# Mutating an antibody Fv against a DZANK-type domain-containing protein

The target was a DZANK-type domain-containing protein from the FCB group.

Target sequence: MKKEVTDQKYKICPNCSFFCSISESDEYCSLCGAKLIDICLNCGESITNPYAQFCKYCGAQYPGRKKDEKKSKREMKF

Starting heavy chain (HC) and light chain (LC), each numbered sequentially: VH: DVQLVESGGGLVQPGGSLRLSCTVSGIVRGKYYITWVRQAPGKGLEYIGYIDTDGDTNYADSVKGRFTISKDTSKNTVYLQMNSLRAEDTAVYYCAREFEGYYFLNLWGQGTLVTVSS VL: DIQMTQSPSTLSASVGDRVTITCQSSQNLPSPPLLSWYQQKPGKAPKLLIYWASILDSGVPSRFSGSGSGTEFTLTISSLQPDDFATYYCAGKDSLGRTTFGQGTKLEIK

Folding the sequences together gives this model.
């Protein structure tokens, strides 16, 4: 029996690191107030990894993601 | 990478016609519009019109009735048919893309020059 | 139709200066503010800098910022660099979905 795996889709903040599931009613970022985006602005594909810095389909950089990179470096000091 | 390339510009006499092409290269998903924008020599940017995903169009009043935007989905190409050309239509013509619901032009071609002169 | 008015038409500045360009619409723009800023250098196509009044496009240097709502919007360059000498256009969306450009602001080296 073939089991279909459906990727979860997300909305991300183009200004900061906020994100939520596409199924949430959020239209605006609850941290900074910017309107959320749900596609790669280069190729139009859905966003399936809200922690990624780059679109997995076309390689274009997602907006707003650089701040998480700095936090990840600090957290890796464990 | 996704690119827009305009072509078909050239010299044309007043009252003549010319067809411009805007070809989308690269893979694009989602719904998007193609907008035509022109710039007369030494002047600012002027909106011409757009074609949406469904093929519906809108035009600036200055070109309505003379210009027609169409597309050939199989060639990833949008056309600007310009009829009854006037000297004031002399400009560089750009095509640009906006994703549906986003309302900004985030990809532009390099432009093609149209000169309307006797 | 919506009218977009930029000021100043020409601005002279030095490297390192803080520069502000203003754009006014004849009517309130829909939310999010459907206002974008474009940079254009001679012989080149326009390039998107800022959309929805305040959001930087990917790859745009952080010295650029935008603000505003309703009918008044600003583009600010916090510390002008040599690469920033260009013409800047605001653009707004009208009720028919048409883009209307401001007349442009030429930023020149002093």
């Amino acid at each position: 029996m073939k089991k279909e795996v459906t990727d979860q889709k997300y909305k991300i903040c183009p200004n900061c690191s906020f994100f939520c599931s596409i199924s949430e009613s959020d239209e605006y970022c609850s941290l900074c107030g910017a309107k959320l985006i749900d596609i790669c602005l280069n190729c139009g594909e859905s966003i399936t990894n809200p922690y990624a810095q780059f679109c997995k389909y076309c390689g274009a950089q997602y907006p707003g993601r650089k701040k998480d990179e700095k936090k990840s470096k600090r957290e890796m000091k464990f | 990478d996704v690119q827009l390339v305009e072509s078909g510009g050239g010299l044309v006499q007043p009252g003549g016609s010319l067809r411009l092409s805007c070809t989308v290269s690269g893979i694009v998903r989602g719904k998007y519009y193609i907008t035509w924008v022109r710039q007369a020599p030494g002047k600012g940017l002027e909106y011409i019109g757009y074609i949406d995903t469904d093929g519906d169009t809108n035009y600036a009043d200055s070109v309505k009735g003379r210009f027609t935007i169409s597309k050939d989905t199989s060639k990833n190409t949008v056309y600007l048919q310009m009829n009854s050309l006037r000297a004031e239509d002399t400009a560089v013509y750009y095509c640009a893309r906006e994703f549906e619901g986003y309302y900004f032009l985030n990809l532009w071609g390099q432009g093609t020059l149209v000169t309307v002169s006797s | 139709d919506i009218q977009m008015t930029q000021s100043p038409s020409t601005l002279s500045a030095s490297v390192g200066d803080r520069v502000t360009i203003t754009c006014q619409s004849s009517q309130n723009l829909p939310s999010p503010p459907l206002l974008s800023w474009y940079q254009q250098k001679p012989g080149k196509a326009p390039k998107l800098l800022i959309y929805w009044a305040s959001i930087l496009d990917s790859g745009v240097p952080s010295r650029f910022s935008g603000s505003g709502s309703g009918t008044e919007f600003t583009l600010t360059i916090s510390s002008l660099q040599p690469d920033d000498f260009a013409t800047y256009y605001c653009a707004g969306k009208d009720s028919l979905g048409r883009t209307t450009f401001g007349q442009g602001t030429k930023l020149e080296i002093k």

All structures and binding effects described here were computed, not measured.

## Mutant 1: HC N106T + LC L35F

In the starting Fv, HC Asn106 hydrogen-bonded to the backbone of target Leu41, while LC Leu35 had no steady contact with the target. Together, N106T + L35F were predicted to leave binding about the same, so the starting design remained the incumbent, the best design so far.

HC Thr106 only grazed target Leu41, and LC Phe35 found no partner. HC Val2 and LC Ser58 gained some packing while HC Phe99 lost some, so gains and losses may have cancelled.

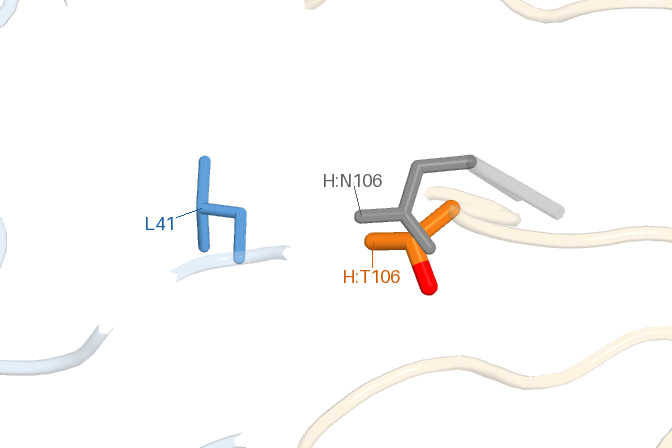
HC N106T beside target Leu41, with the old side chain in gray, the new one in orange and the target in blue. Throughout, dashed lines are the polar contacts of just the one model drawn; the discussion ignores those that don't recur across predictions.

## Mutant 2: HC R97T

HC Arg97, in CDR-H3, hydrogen-bonded to the backbone of target Leu41 and Asn42. Replacing it with threonine was predicted to weaken binding, and the incumbent stayed.

HC Thr97 made no lasting contact. Arginine carries hydrogen-bond donors at the end of a long side chain, and threonine was probably too short to reach the same backbone.

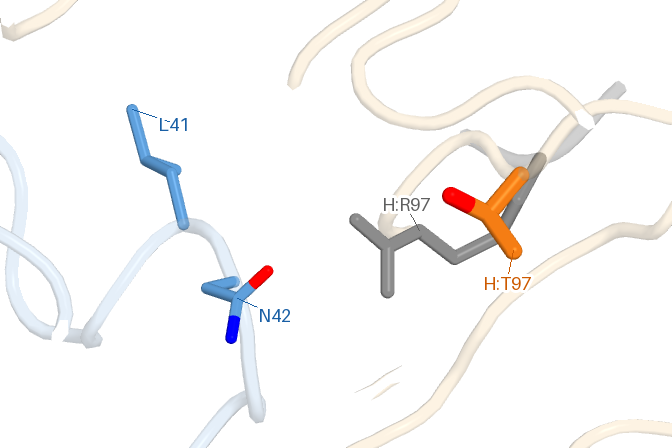
HC R97T with target Leu41 and Asn42.

## Mutant 3: HC F99W + LC P33E

HC Phe99, in CDR-H3, lay against target Ile39 and the stretch from Leu41 to Gly44. LC Pro33, in CDR-L1, had no steady partner. This pair of mutations was predicted to strengthen binding, and the mutant became the incumbent.

HC Trp99 kept most of the packing and added a hydrogen bond to the backbone of target Leu41, something a phenyl ring cannot offer. LC Glu33 formed a salt bridge with target Lys35 and a hydrogen bond with target Tyr28, although LC Pro32 lost its contact with that lysine. Either mutation, or both, could have supplied the gain.

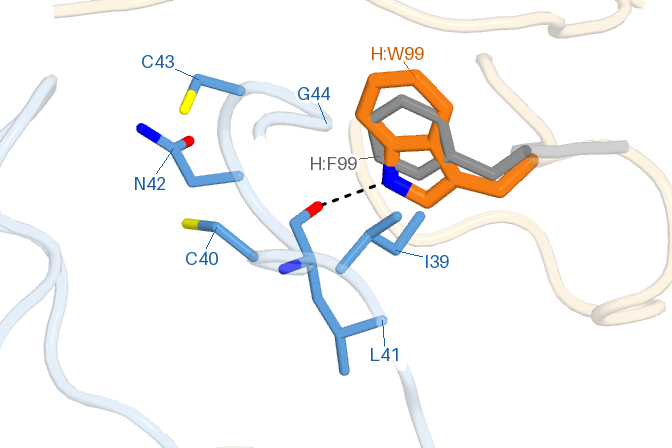
HC F99W against target residues Ile39 through Gly44.

## Mutant 4: HC N106L

Leucine took the place of HC Asn106, the CDR-H3 residue hydrogen-bonded to the backbone of target Leu41. The prediction was weaker binding, so the mutation was dropped.

HC Leu106 rested against target Leu41 without the hydrogen bond. Mutant 1 had lost that bond at no net cost, so leucine's greater bulk or its nonpolar surface near the backbone may also have mattered.

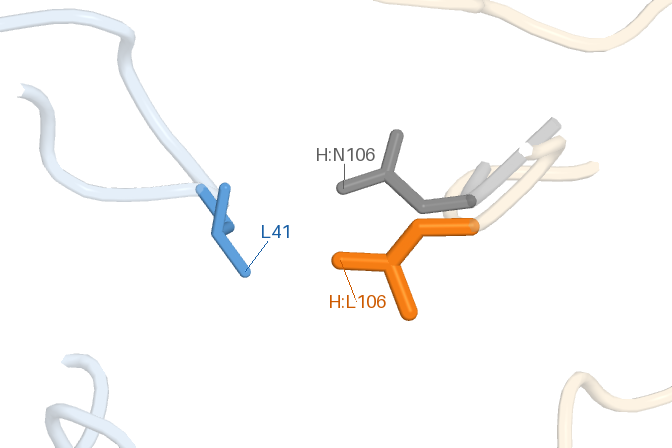
HC N106L next to target Leu41.

## Mutant 5: HC Y103N + LC Y51L

Two tyrosines were exchanged: HC Tyr103 in CDR-H3, which had no stable target contact, and LC Tyr51 in the framework, which touched target Leu41. Binding was predicted to strengthen, and both mutations were carried forward.

Neither new side chain held a contact with the target, though LC Ser58 gained packing against target Gln61. The contacts did not readily explain the improvement, and neither mutation could be credited alone.

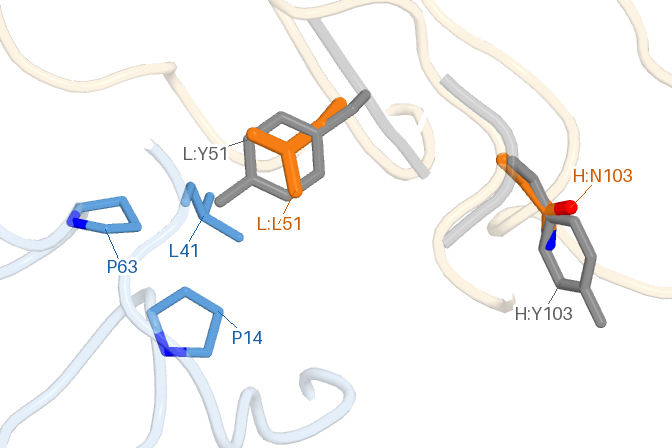
LC Y51L + HC Y103N with target Pro14, Leu41 and Pro63.

## Mutant 6: HC R97E

This mutation reversed the charge of HC Arg97, which donated hydrogen bonds to the backbone of target Leu41 and Asn42. It was predicted to weaken binding greatly, and the incumbent was kept.

The mutant could not be placed on the target with confidence, so no new contacts could be assigned. Glutamate cannot donate those bonds, and its negative charge would probably be unwelcome beside backbone carbonyl oxygens.

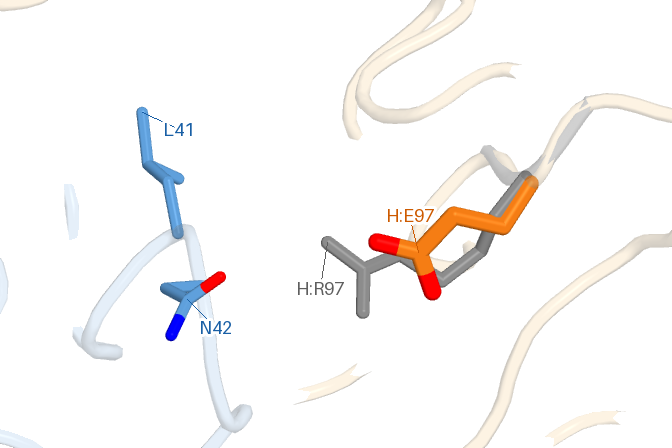
HC R97E, laid onto the earlier design's pose, with target Leu41 and Asn42.

## Mutant 7: HC Y102W + LC W52E

HC Tyr102, in CDR-H3, covered target Ile37, Ile39 and Leu41 and hydrogen-bonded to both the side chain and backbone of target Asp38. LC Trp52, in CDR-L2, leaned on target Pro14, Lys35 and Ile37. Predicted binding weakened sharply with the two mutations, and neither was retained.

HC Trp102 touched target Lys35 and Ile37 but made no bonds to Asp38, while LC Glu52 merely brushed that lysine. HC Gly101 gained a backbone hydrogen bond to target Lys35, and LC Ile55 lost touch with target Asn15. Disturbing two well-fitted aromatic rings probably cost far more than the new bond returned.

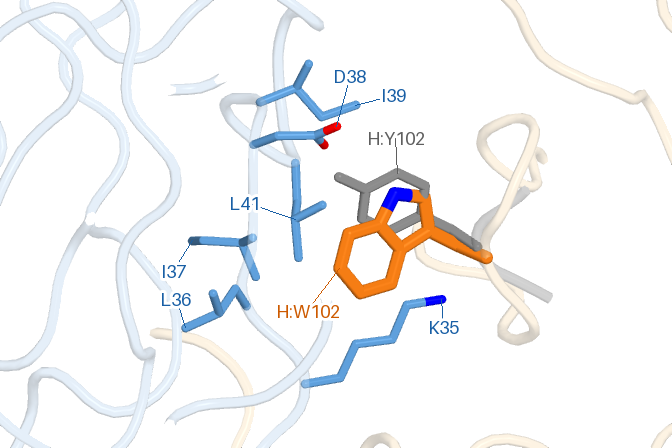
HC Y102W with target Lys35 through Ile39, and Leu41.

## Mutant 8: HC W99I + LC W52D

HC Trp99 spanned target Ile39, Leu41, Cys43 and Gly44 and bonded to the Leu41 backbone, while LC Trp52 contacted target Pro14, Lys35 and Ile37. Swapping them for isoleucine and aspartate was predicted to weaken binding severely. The incumbent stood.

No reliable arrangement of the complex emerged. Losing two broad rings plausibly removed much of the packing surface, though each mutation's share remained unknown.

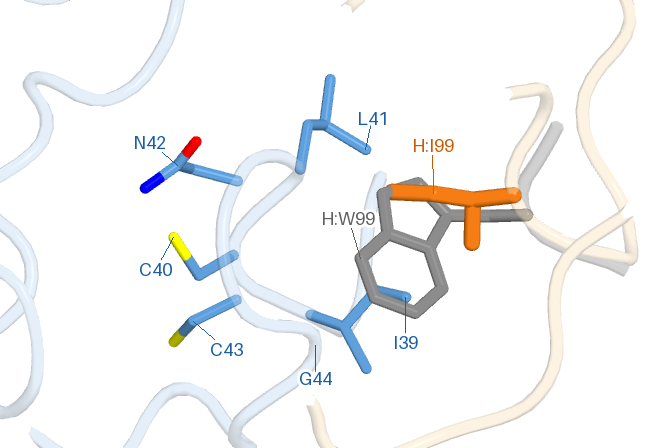
HC W99I with target residues Ile39 through Gly44.

## Mutant 9: HC R29I + LC E33R

HC Arg29, in CDR-H1, formed a salt bridge with target Glu45 and a backbone-to-backbone hydrogen bond with target Cys43. LC Glu33 paired with target Lys35 and Tyr28. A large weakening of binding was predicted for this mutant, which was set aside.

HC Ile29 kept the backbone bond and still touched target Glu45, but could not pair with its charge. LC Arg33 lost the bond to target Tyr28 and put a positive charge against target Lys35. The loss of both salt bridges was the likely cause.

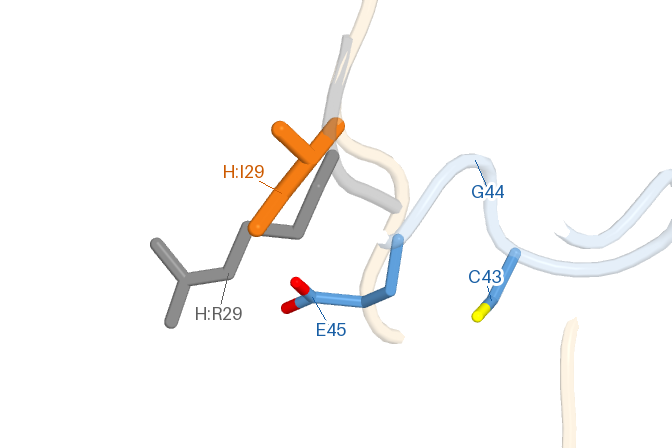
HC R29I beside target Cys43, Gly44 and Glu45.

## Mutant 10: HC Y102R + LC L56V

HC Tyr102 combined hydrophobic packing with hydrogen bonds to target Asp38, whereas LC Leu56, in CDR-L2, scarcely reached target Pro63. The mutations were predicted to weaken binding by a wide margin, leaving the incumbent in place.

HC Arg102 made a salt bridge with target Asp38 and still touched Ile39, but gave up target Ile37 and Leu41. LC Val56 remained as peripheral as the leucine. This suggested that a charge pair was a poor substitute for tyrosine's ring and hydroxyl, although Y102R was not tested alone.

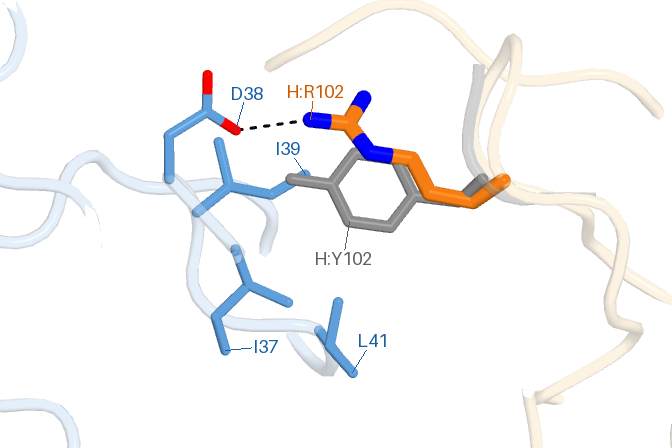
HC Y102R with target Ile37, Asp38, Ile39 and Leu41.

## Mutant 11: LC L51F

LC Leu51, the framework residue inherited from mutant 5, had no steady contact with the target. Phenylalanine there was predicted to strengthen binding, making this mutant the new incumbent.

LC Phe51 settled against target Pro14, Leu41 and Pro63. A flat, nonpolar ring apparently suited this hydrophobic patch. The original tyrosine had touched only Leu41, perhaps because its hydroxyl prevented the same fit.

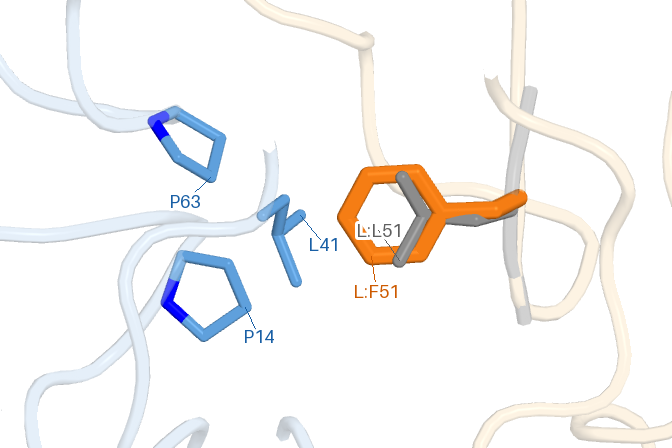
LC L51F with target Pro14, Leu41 and Pro63.

## Mutant 12: HC R97Q + LC S58R

Both old residues hydrogen-bonded to the target backbone, HC Arg97 at Leu41 and Asn42, and LC Ser58, in CDR-L2, at Gln61. Changing them was predicted to weaken binding, so the incumbent was unchanged.

HC Gln97 had no stable contact. LC Arg58 stretched across target Leu41, Gln61, Tyr62 and Pro63 but lacked serine's hydrogen bond. The extra packing apparently failed to repay the lost bonds, consistent with the cost of removing HC Arg97 in mutants 2 and 6.

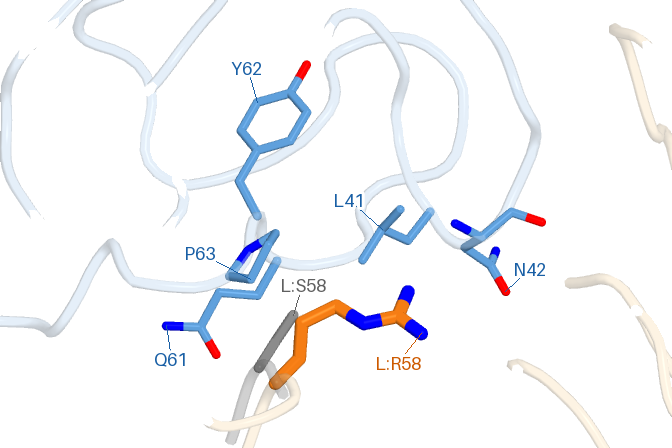
LC S58R with target Leu41, Asn42, Gln61, Tyr62 and Pro63.

## Mutant 13: LC E33D + LC F51Y

These conservative mutations shortened LC Glu33, the partner of target Tyr28 and Lys35, and added a hydroxyl to LC Phe51, which met target Pro14, Leu41 and Pro63. Weaker binding was predicted, and both were discarded.

LC Asp33 preserved the salt bridge but not the bond to target Tyr28, and LC Tyr51 touched only target Leu41. HC Val2 and LC Ile55 also lost packing, and LC Ser58 lost its hydrogen bond. The acid's shorter reach, the ring's added polarity or both may have been responsible.

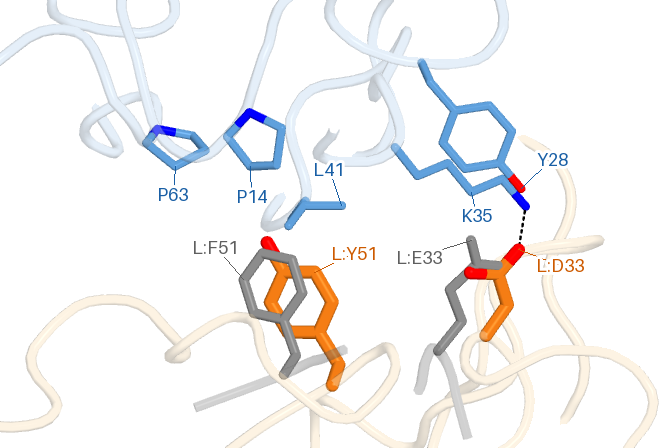
LC F51Y + LC E33D with target Pro14, Tyr28, Lys35, Leu41 and Pro63.

## Mutant 14: HC Y102M + HC F104V

In CDR-H3, HC Tyr102 and HC Phe104 both pressed on target Leu41, and the tyrosine also engaged target Ile37, Asp38 and Ile39. Removing both rings was predicted to weaken binding greatly, and the incumbent held.

HC Met102 still touched target Ile37 and Leu41 but formed no hydrogen bonds, while HC Val104 fell out of contact. Hydrophobicity alone seemed insufficient without the rings' reach and the tyrosine hydroxyl.

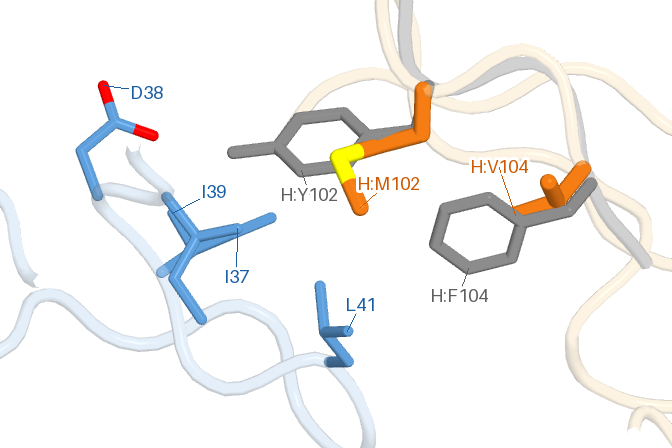
HC Y102M + HC F104V with target Ile37, Asp38, Ile39 and Leu41.

## Mutant 15: LC W52Y

LC Trp52, lying across target Pro14, Lys35 and Ile37, was changed to another aromatic residue, tyrosine. This single mutation was predicted to weaken binding sharply and was not kept.

LC Tyr52 contacted only target Lys35. The larger, fused ring system of tryptophan was probably needed to bridge the whole patch.

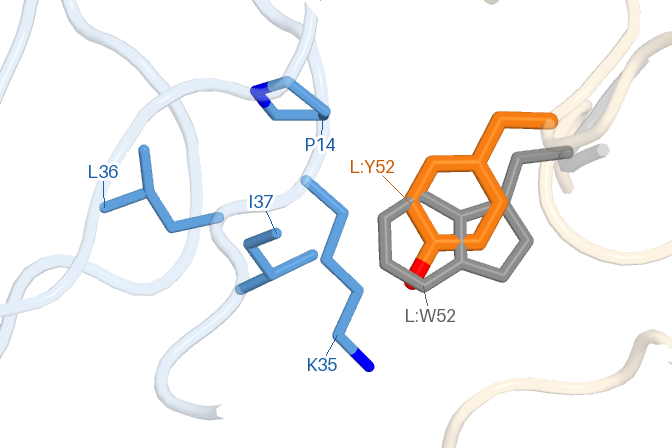
LC W52Y beside target Pro14, Lys35, Leu36 and Ile37.

## Mutant 16: LC E33W + LC F51V

LC Glu33 held target Tyr28 and Lys35 through polar bonds, and LC Phe51 sat against target Pro14, Leu41 and Pro63. With tryptophan and valine in their places, binding was predicted to weaken severely, and the incumbent remained.

LC Trp33 lay against the same partners without the hydrogen bond or salt bridge. LC Val51 made no steady contact, and HC Val2 lost its packing with target Asn42 and Cys43. Lost charge pairing and an uncovered hydrophobic patch may both have contributed.

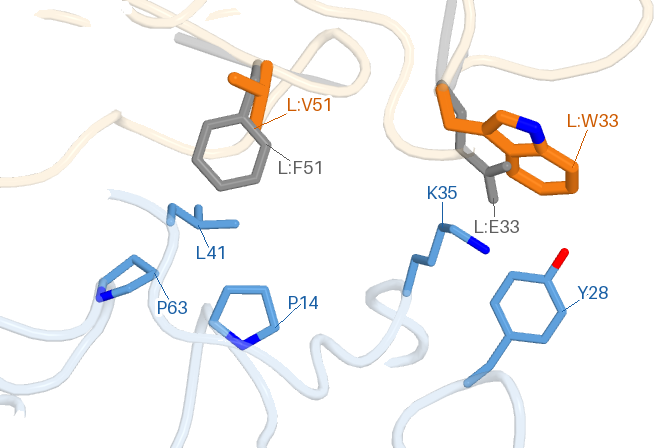
LC E33W + LC F51V with target Pro14, Tyr28, Lys35, Leu41 and Pro63.

## The final design

The best design was mutant 11, carrying HC F99W + HC Y103N + LC P33E + LC Y51F relative to the start. Together these mutations were predicted to strengthen binding greatly, and the interface was modelled with confidence.

Final sequences: VH: DVQLVESGGGLVQPGGSLRLSCTVSGIVRGKYYITWVRQAPGKGLEYIGYIDTDGDTNYADSVKGRFTISKDTSKNTVYLQMNSLRAEDTAVYYCAREWEGYNFLNLWGQGTLVTVSS VL: DIQMTQSPSTLSASVGDRVTITCQSSQNLPSPELLSWYQQKPGKAPKLLIFWASILDSGVPSRFSGSGSGTEFTLTISSLQPDDFATYYCAGKDSLGRTTFGQGTKLEIK

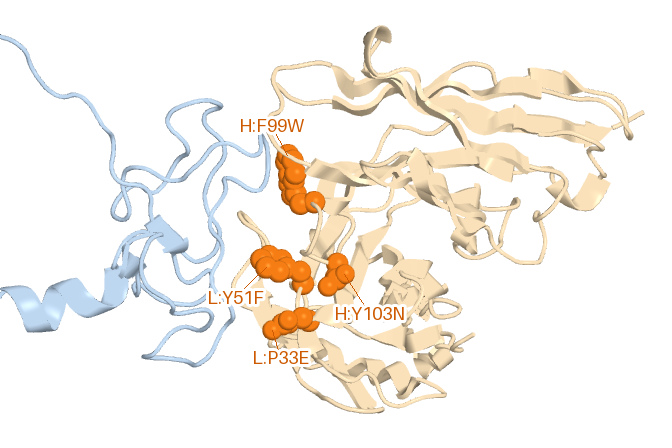
The whole final complex, with the target in pale blue, the binder in pale orange and the side chains that differ from the start as orange spheres.

## What the predictions favored

The predictions favored aromatic side chains over the hydrophobic loop surface around target Leu41, each suited to its own spot. These were tryptophan at HC 99, tyrosine at HC 102 with its bonds to target Asp38, phenylalanine at LC 51 against target Pro14 and Pro63, and tryptophan at LC 52 across target Pro14, Lys35 and Ile37. HC Phe104 added packing on target Leu41.

They also favored hydrogen bonds to the target backbone, most clearly from arginine at HC 97, with HC Asn106 and LC Ser58 in support. Complementary charges flanked this core, with HC Arg29 facing target Glu45 and LC Glu33 reaching both target Lys35 and Tyr28.

Single mutations argued against threonine or glutamate at HC 97, leucine at HC 106 and tyrosine at LC 52. Paired mutations argued, less directly, against replacing HC Tyr102, shrinking the contacting rings or giving up the salt bridges. Even conservative substitutions could weaken predicted binding, so matching a side chain's chemical class was not enough without matching its reach and shape.